# Side-chain variants of a minibinder against a GIY-YIG domain protein

An arginine on one of the target's helices, ringed by acidic binder side chains in the starting complex, was the most distinctive residue of the site. The target was a GIY-YIG domain-containing protein from Gammaproteobacteria, and the binder was a helical miniprotein of 92 residues.

Target sequence: MRLYWDAVESLTCRTAMPLDDPAVKSDWYVYLVRCADGSLYAGVTTDPERRLRQHNGELVGGARYTRARRPVRLVYQERCADRSAACQREAEIKSLSRRQKQSLLKT

Starting binder sequence: GEKEKKLQIKNLKKVIKTLKNDKKKAKAAVKEADKTLFKIKMMPEMESSWEELEDVFDQIDWVAEYLEDELTDEGIKLLIEFLEKLIEMLAQ

Predicted structure:
Amino acid sequence: MRLYWDAVESLTCRTAMPLDDPAVKSDWYVYLVRCADGSLYAGVTTDPERRLRQHNGELVGGARYTRARRPVRLVYQERCADRSAACQREAEIKSLSRRQKQSLLKT
Amino acid sequence: GEKEKKLQIKNLKKVIKTLKNDKKKAKAAVKEADKTLFKIKMMPEMESSWEELEDVFDQIDWVAEYLEDELTDEGIKLLIEFLEKLIEMLAQ
């Protein structure tokens, strides 16, 4: 996962921040799941673990689309500054080609 | 706010009318549905309603994407169903 500071300068940075640092970010995430048919599904949520369970039928909810393509697994999540940033990021990710999405997942 | 919500509901209703009545314009209507959905997602009041709306948002997104690739009568019917559900939920 990309560091919040420049990766090379992380040794001079006083903070090594995990993605789940509660002091820095909102609860808004953009995420990707990979479905059983190999397709990718993007969304915005405040709780990727809950949303994944909904998509897999472990909790009430989810989407008809992922229901037909279970099991799904979380392959990407990105914590965003707020809901607006997450929605903008979702739109950017959905506009990516398959190859570009593949590159995103390797980070 | 309430003015923006009413505007976007009006836009969704226009999309539905086109999908029901004019197959020649269906692809343009699907793209307009995507655009309208993004504007709805960006409204401040969606923050407190997000968990309630997540399912219908996701369903519209994926049906619209499918229809941009391949128009089918079944997909159009599903898109209409989900758009009508969203309107109902927004009108609450």

That arginine, Arg51, formed salt bridges with Glu54, Asp55 and Asp58 on binder helix 3. Binder helix 2 lay against the target helix bearing Arg83, Cys87 and Ala91, while binder helix 4 reached target Arg64. All structures and outcomes were computational predictions, and none was measured in the laboratory. Each design added one mutation to the current lead, initially the starting binder, and was compared with that lead.

## 1. Tyr66Asp

Binder Tyr66, on helix 3, had no consistent contact with the target. Replacing it with aspartate was predicted to stabilize the complex, and this design became the current lead.

Asp66 hydrogen-bonded to target Tyr41 and Tyr65 and rested against the latter. Nearby, binder Trp62 gained a hydrogen bond to the backbone of target Ala42 and contact with His55, while binder Asp58 switched its hydrogen bond from target Tyr41 to Tyr31. A short carboxylate probably suited the tyrosine hydroxyls better than another ring did, although the rearranged neighbors may also have contributed.

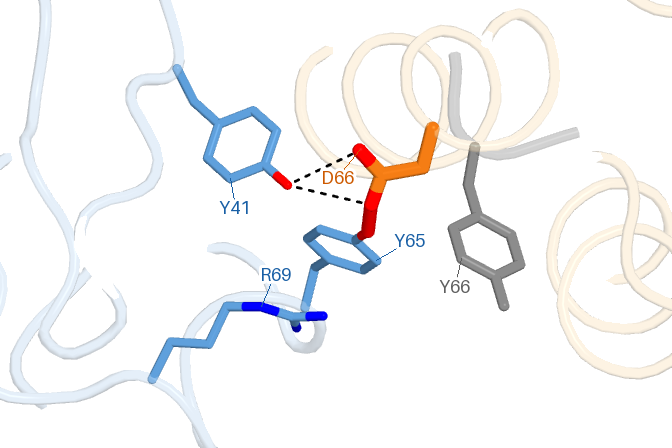
Tyr66Asp, with the old side chain in gray, the new one in orange, and target Tyr41, Tyr65 and Arg69 in blue. Only one of the repeated predictions is pictured each time, with dashes for its possible hydrogen bonds; some don't hold up in repeat predictions, and the text doesn't count them.

## 2. Met42Lys

On binder helix 2, Met42 lay against target Ser84 and Gln88. A lysine here was predicted to destabilize the complex, so methionine stayed.

Lys42 still touched Ser84 and made a backbone hydrogen bond to target Arg83, but no longer met Gln88. The likely cost was placing a positive charge near Arg83, where an uncharged side chain had been.

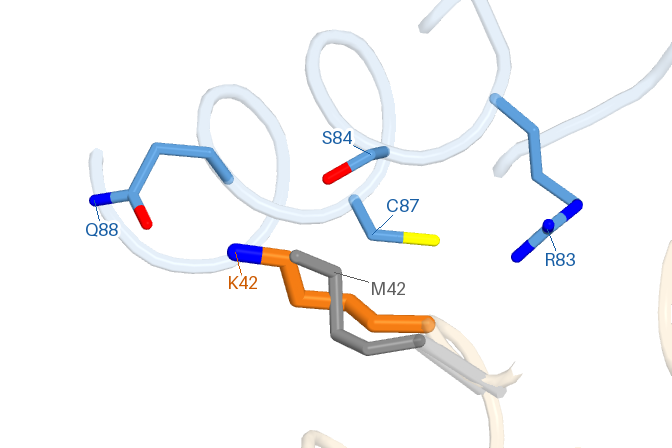
Met42Lys beside target Arg83, Ser84, Cys87 and Gln88.

## 3. Asp34Asn

Binder Asp34, also on helix 2, formed a salt bridge with target Lys94. Exchanging it for asparagine left predicted stability about the same, and the mutation was not kept.

The neutral amide found no lasting partner. The lost bridge apparently contributed little, perhaps because binder Asp61 also offered Lys94 a negative charge.

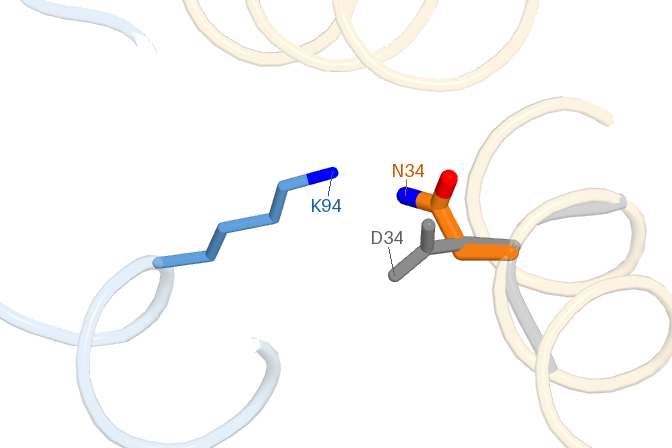
Asp34Asn shown with target Lys94.

## 4. Gln59Trp

Gln59, on binder helix 3, rested against target Ala63. Tryptophan in its place was predicted to destabilize the complex and was set aside.

Trp59 contacted target Ala63 and Arg64 and hydrogen-bonded to the backbone of Gly62. These added contacts did not explain the result, though the bulky indole may have been hard to accommodate beside this target loop.

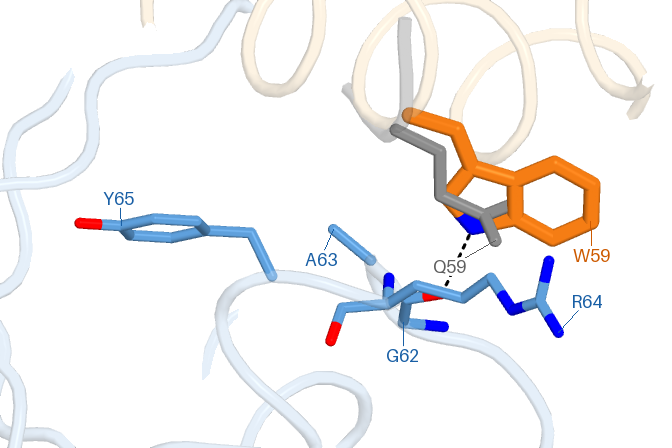
Gln59Trp alongside target Gly62, Ala63, Arg64 and Tyr65.

## 5. Lys85Glu

Binder Lys85, on helix 4, made no persistent contact across the interface. Reversing its charge with glutamate was predicted to stabilize the complex, and the mutation joined Tyr66Asp in the current lead.

Glu85 formed a salt bridge with target Arg64, which had paired with binder Glu81 from the start. The gain could have come from removing a positive charge near that arginine, so the new bridge was not necessarily its cause.

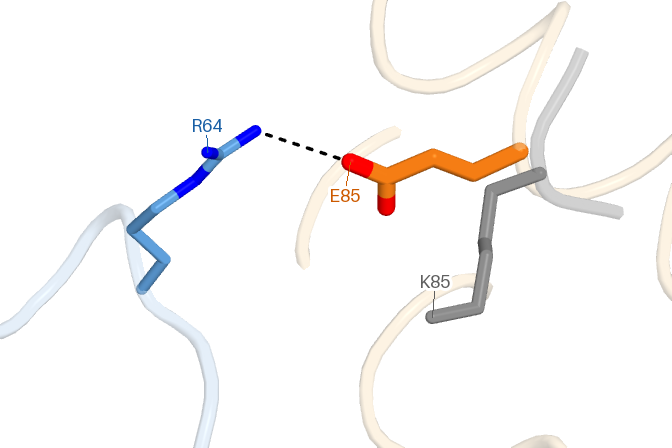
Lys85Glu shown with target Arg64.

## 6. Met42Leu

Leucine was substituted for binder Met42, which touched target Ser84 and Gln88. The complex was predicted to be about as stable as before, and the current lead kept methionine.

Leu42 contacted Ser84 but not Gln88, and binder Glu47 gained a hydrogen bond to target Trp28. Leucine and lysine both gave up Gln88, yet only lysine was penalized, which suggested that charge mattered more than that contact.

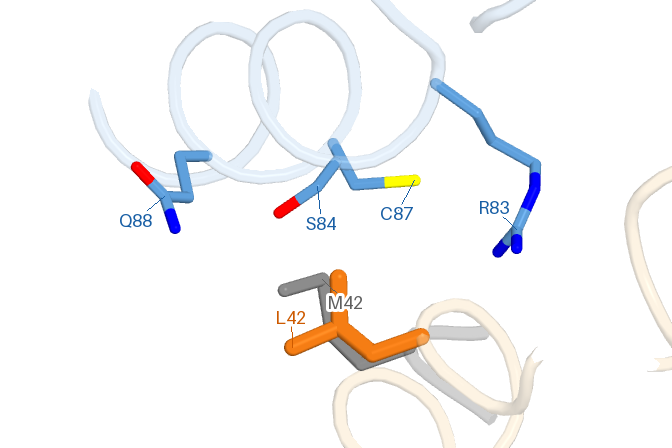
Met42Leu beside target Arg83, Ser84, Cys87 and Gln88.

## 7. Asp58Phe

Binder Asp58, midway along helix 3, hydrogen-bonded to target Tyr31 and paired with Arg51, while lying near the like charge of target Glu90. Phenylalanine was predicted to destabilize the complex severely, and aspartate was retained.

The ring pressed against target Tyr41, Ala63 and Tyr65, and the binder shifted on the target. Binder Glu54 traded its hydrogen bond with target Thr45 for one to the Val44 backbone. On helix 2, Asp34 lost its bridge to target Lys94, and Lys41 lost contact with target Cys87. The ring was probably too large to fit without displacing the binder.

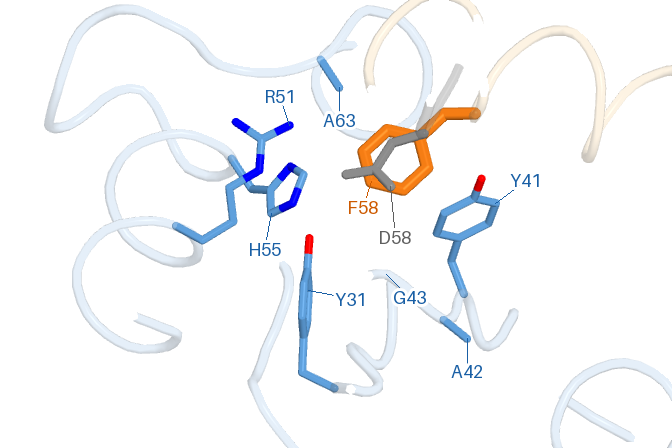
Asp58Phe among target Tyr31, Tyr41, Arg51, His55 and Ala63.

## 8. Trp62Phe

Trp62, on binder helix 3, nestled among target Tyr41, Ala42, His55, Ala63, Tyr65 and Thr66, and hydrogen-bonded to the Ala42 backbone. Predicted stability hardly moved when it became phenylalanine, so the current lead stood.

Phe62 preserved the contacts with Tyr41, His55, Tyr65 and Thr66 but lacked the hydrogen bond, and binder Gln59 stopped packing against target Arg64. An aromatic ring seemed sufficient for this pocket, even without the indole nitrogen.

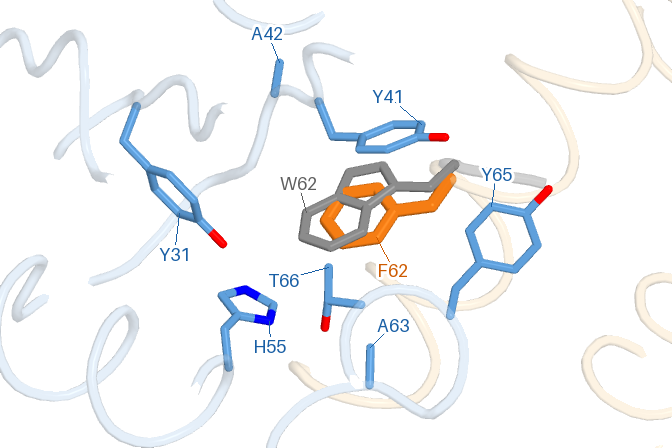
Trp62Phe among target Tyr41, Ala42, His55, Ala63, Tyr65 and Thr66.

## 9. Gln59Asp

In the current lead, binder Gln59 touched target Ala63 and Arg64 and hydrogen-bonded to the Arg64 backbone. The change to aspartate was predicted to stabilize the complex and was carried forward with Tyr66Asp+Lys85Glu.

Asp59 held those contacts and added a hydrogen bond to the backbone of target Tyr65, while binder Met42 lost touch with target Gln88. A compact carboxylate is well suited to accepting hydrogen bonds from backbone amides at the start of a helix. That fit plausibly explained why aspartate helped where bulky tryptophan had hurt.

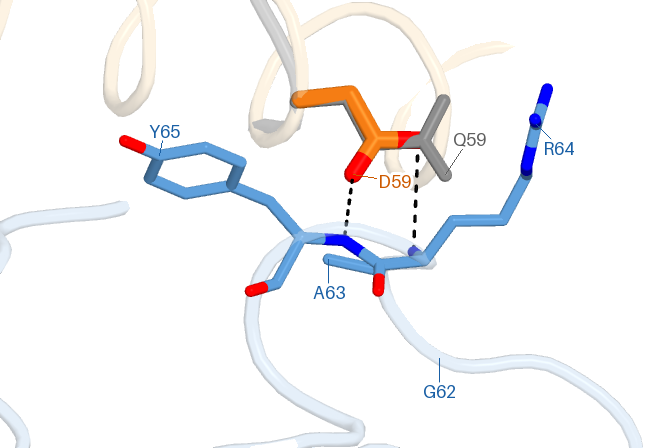
Gln59Asp alongside target Gly62, Ala63, Arg64 and Tyr65.

## 10. Asp58Val

Valine replaced binder Asp58, the partner of target Tyr31 and Arg51. This mutation was predicted to destabilize the complex and was dropped.

Val58 exchanged the polar contacts for packing against target Tyr41, Ala63 and Tyr65. Binder Met42 and Asp55 gained contact with target Gln88 and Ala63, respectively. However, binder Phe38 lost target Cys87, binder Trp62 lost target Tyr41, and binder Glu54 again lost its hydrogen bond to target Thr45. The branched side chain may have crowded the site and disturbed its neighbors.

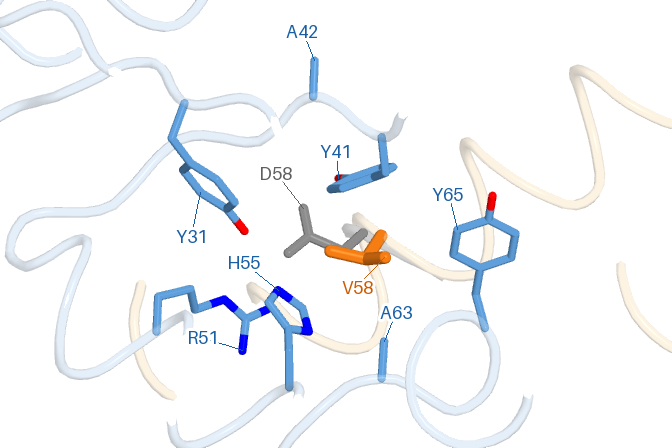
Asp58Val among target Tyr31, Tyr41, Arg51, Ala63 and Tyr65.

## 11. Glu65Tyr

Binder Glu65, on helix 3, formed a salt bridge with target Lys101. Tyrosine was predicted neither to stabilize nor to destabilize the complex appreciably, and was not adopted.

The new tyrosine hydrogen-bonded to Lys101 and leaned on target Tyr41. Either these contacts made up for the bridge, or the position contributed little to begin with.

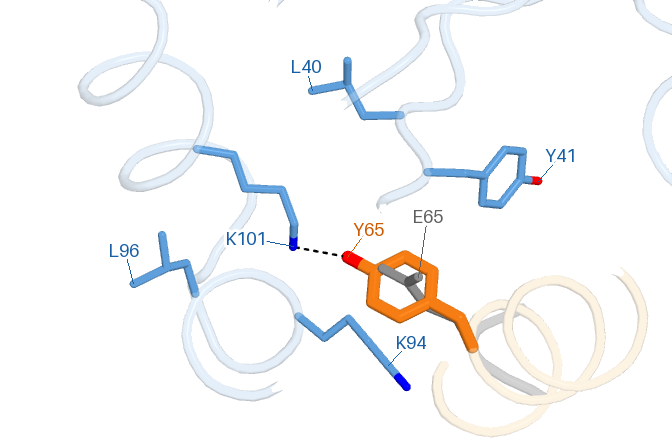
Glu65Tyr near target Leu40, Tyr41, Lys94 and Lys101.

## 12. Asp58Ala

Binder Asp58 was trimmed to alanine, removing the carboxylate that engaged target Tyr31 and Arg51 and lay near Glu90. The predicted stability of the complex was essentially unchanged, and the current lead retained aspartate.

Ala58 only grazed target Arg51 and Ala63, and binder Phe82 gained contact with target Tyr65. The aspartate's bonds thus appeared dispensable, possibly because repulsion from Glu90 offset their benefit. Since alanine was tolerated, the penalties for valine and phenylalanine more likely reflected size and shape than loss of charge.

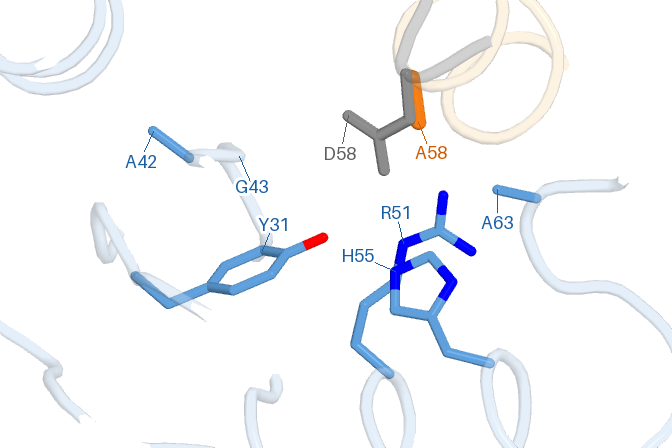
Asp58Ala among target Tyr31, Arg51, His55 and Ala63.

## 13. Glu85Tyr

Binder Glu85, paired with target Arg64, was mutated to tyrosine. No clear change in stability was predicted, and glutamate remained.

Tyr85 had no regular contact with the target. Losing the bridge at no evident cost suggested that the earlier gain at this position came mainly from removing lysine.

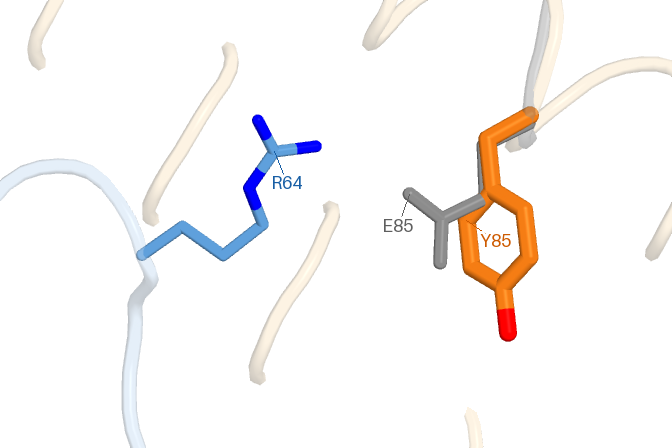
Glu85Tyr shown with target Arg64.

## 14. Glu65Asp

This design shortened binder Glu65, the partner of target Lys101, to aspartate. It came out level with the current lead in predicted stability and did not replace it.

Asp65 formed a salt bridge with target Lys94 instead. With lysines within reach of either side chain, one pairing apparently served as well as the other.

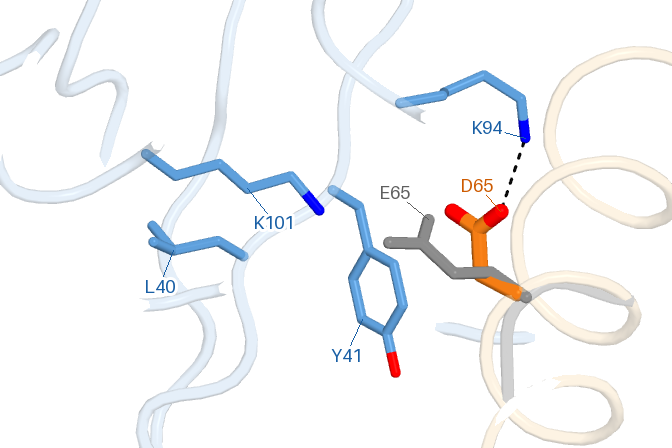
Glu65Asp near target Leu40, Tyr41, Lys94 and Lys101.

## 15. Glu65Asn

Asparagine removed the charge through which binder Glu65 paired with target Lys101. The mutation had little predicted effect on stability and was not carried forward.

Asn65 merely brushed target Leu40 and Tyr41, while binder Phe82 picked up contact with target Tyr65. Together with the tyrosine and aspartate designs, this implied that binder position 65 did not need a salt bridge.

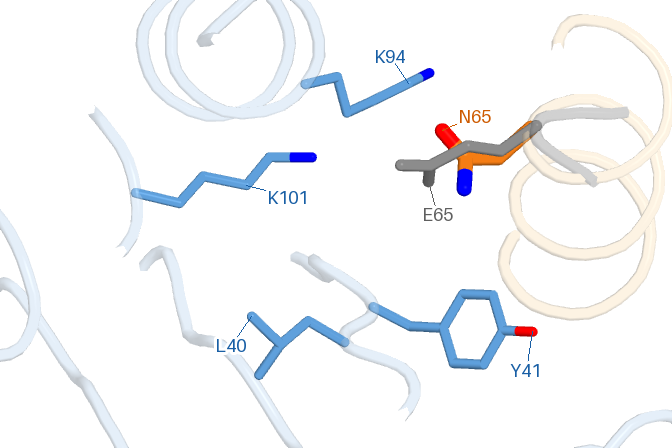
Glu65Asn near target Leu40, Tyr41, Lys94 and Lys101.

## 16. Glu85Asp

Binder Glu85, which bridged to target Arg64, was replaced by the shorter aspartate. The complex was predicted to be similarly stable, leaving the current lead in place.

Asp85 scarcely reached Arg64. As with tyrosine, avoiding a positive charge here seemed to matter more than direct pairing.

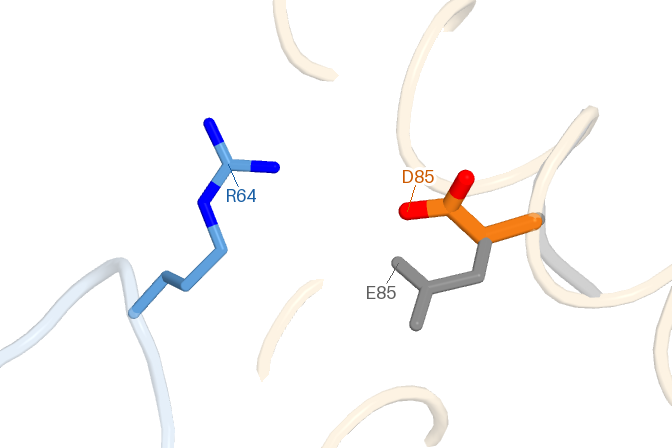
Glu85Asp shown with target Arg64.

## 17. Asp61Glu

Asp61, on binder helix 3, formed a salt bridge with target Lys94 and sat close to the negative charge of target Glu90. Lengthening it to glutamate made no real difference to predicted stability, so aspartate stayed.

Glu61 remained near Glu90 but lost the bridge. As with Asp34Asn, an individual pairing with Lys94 appeared to be worth little.

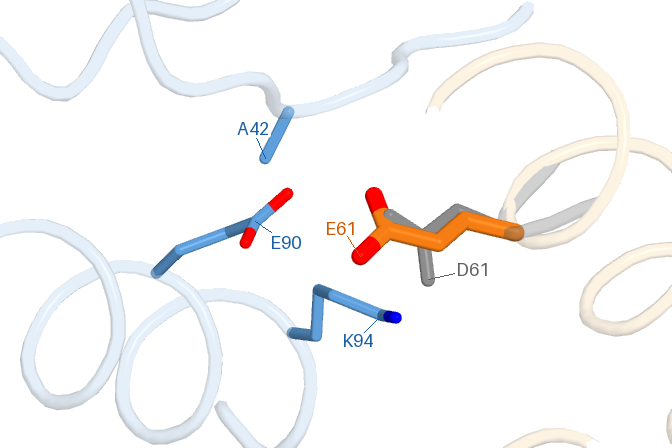
Asp61Glu beside target Ala42, Glu90 and Lys94.

## 18. Glu51Asp

Binder Glu51, early in helix 3, formed a salt bridge with target Arg50. With aspartate there, predicted stability was about equal to that of the current lead, which was kept.

Asp51 made only glancing contact with Arg50. The bridge may have been redundant, since binder Glu54 also paired with that arginine.

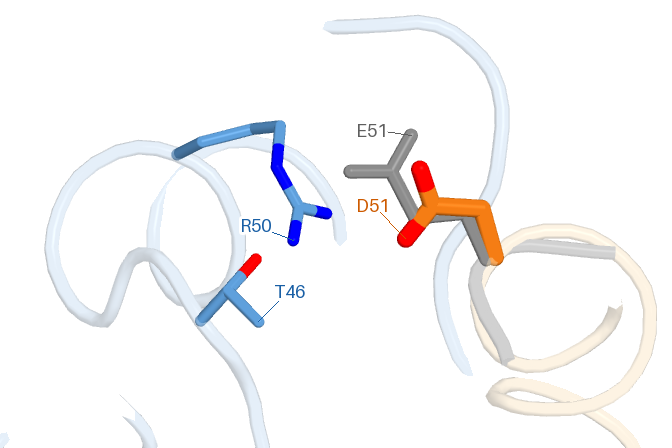
Glu51Asp beside target Thr46 and Arg50.

## The final design and the target's preferences

The best design overall was Gln59Asp+Tyr66Asp+Lys85Glu. Together, these mutations were predicted to stabilize the complex greatly relative to the starting binder, and the interface was modelled with confidence.

Final binder sequence: GEKEKKLQIKNLKKVIKTLKNDKKKAKAAVKEADKTLFKIKMMPEMESSWEELEDVFDDIDWVAEDLEDELTDEGIKLLIEFLEELIEMLAQ

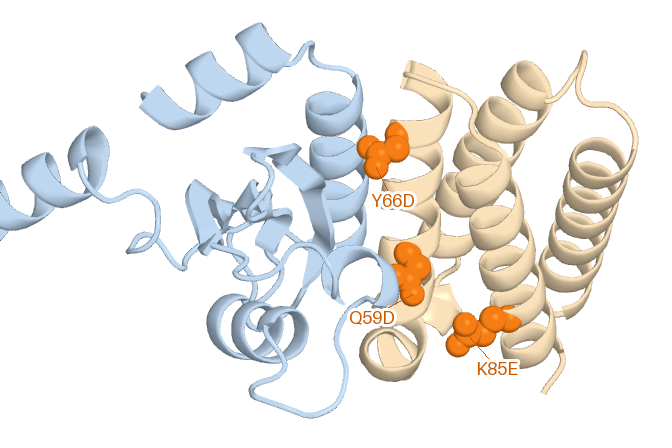
The whole final complex, with the target in pale blue, the binder in pale orange, and side chains that differ from the start as orange spheres.

The predictions favored an acidic helix 3 with short carboxylates at binder positions 59 and 66. Asp59 engaged the backbone of target Arg64 and Tyr65. Asp66 hydrogen-bonded to target Tyr41 and Tyr65 and, in the final complex, also paired with Arg69. Between them, either tryptophan or phenylalanine at binder position 62 filled the pocket lined by target Tyr41, His55 and Tyr65.

Other parts of the modelled interface were never varied, so their importance was inferred from contacts alone. Binder Phe38 covered target Cys87, Gln88 and Ala91, and binder Trp50 lay among target Trp28, Val44, Arg83 and Cys87. Binder Glu47, Glu54, Asp55 and Glu81 paired with target arginines, and binder Lys41 with target Glu90.

The salt bridges at binder positions 34, 51, 61 and 65 could each be lost singly with little predicted effect. Elsewhere on the binder, the predictions favored aspartate or alanine at 58, methionine or leucine at 42, and an acidic or neutral residue at 85. They argued against branched or bulky side chains at 58, tryptophan at 59, tyrosine at 66, and lysine at 42 or 85, close to the target's arginines.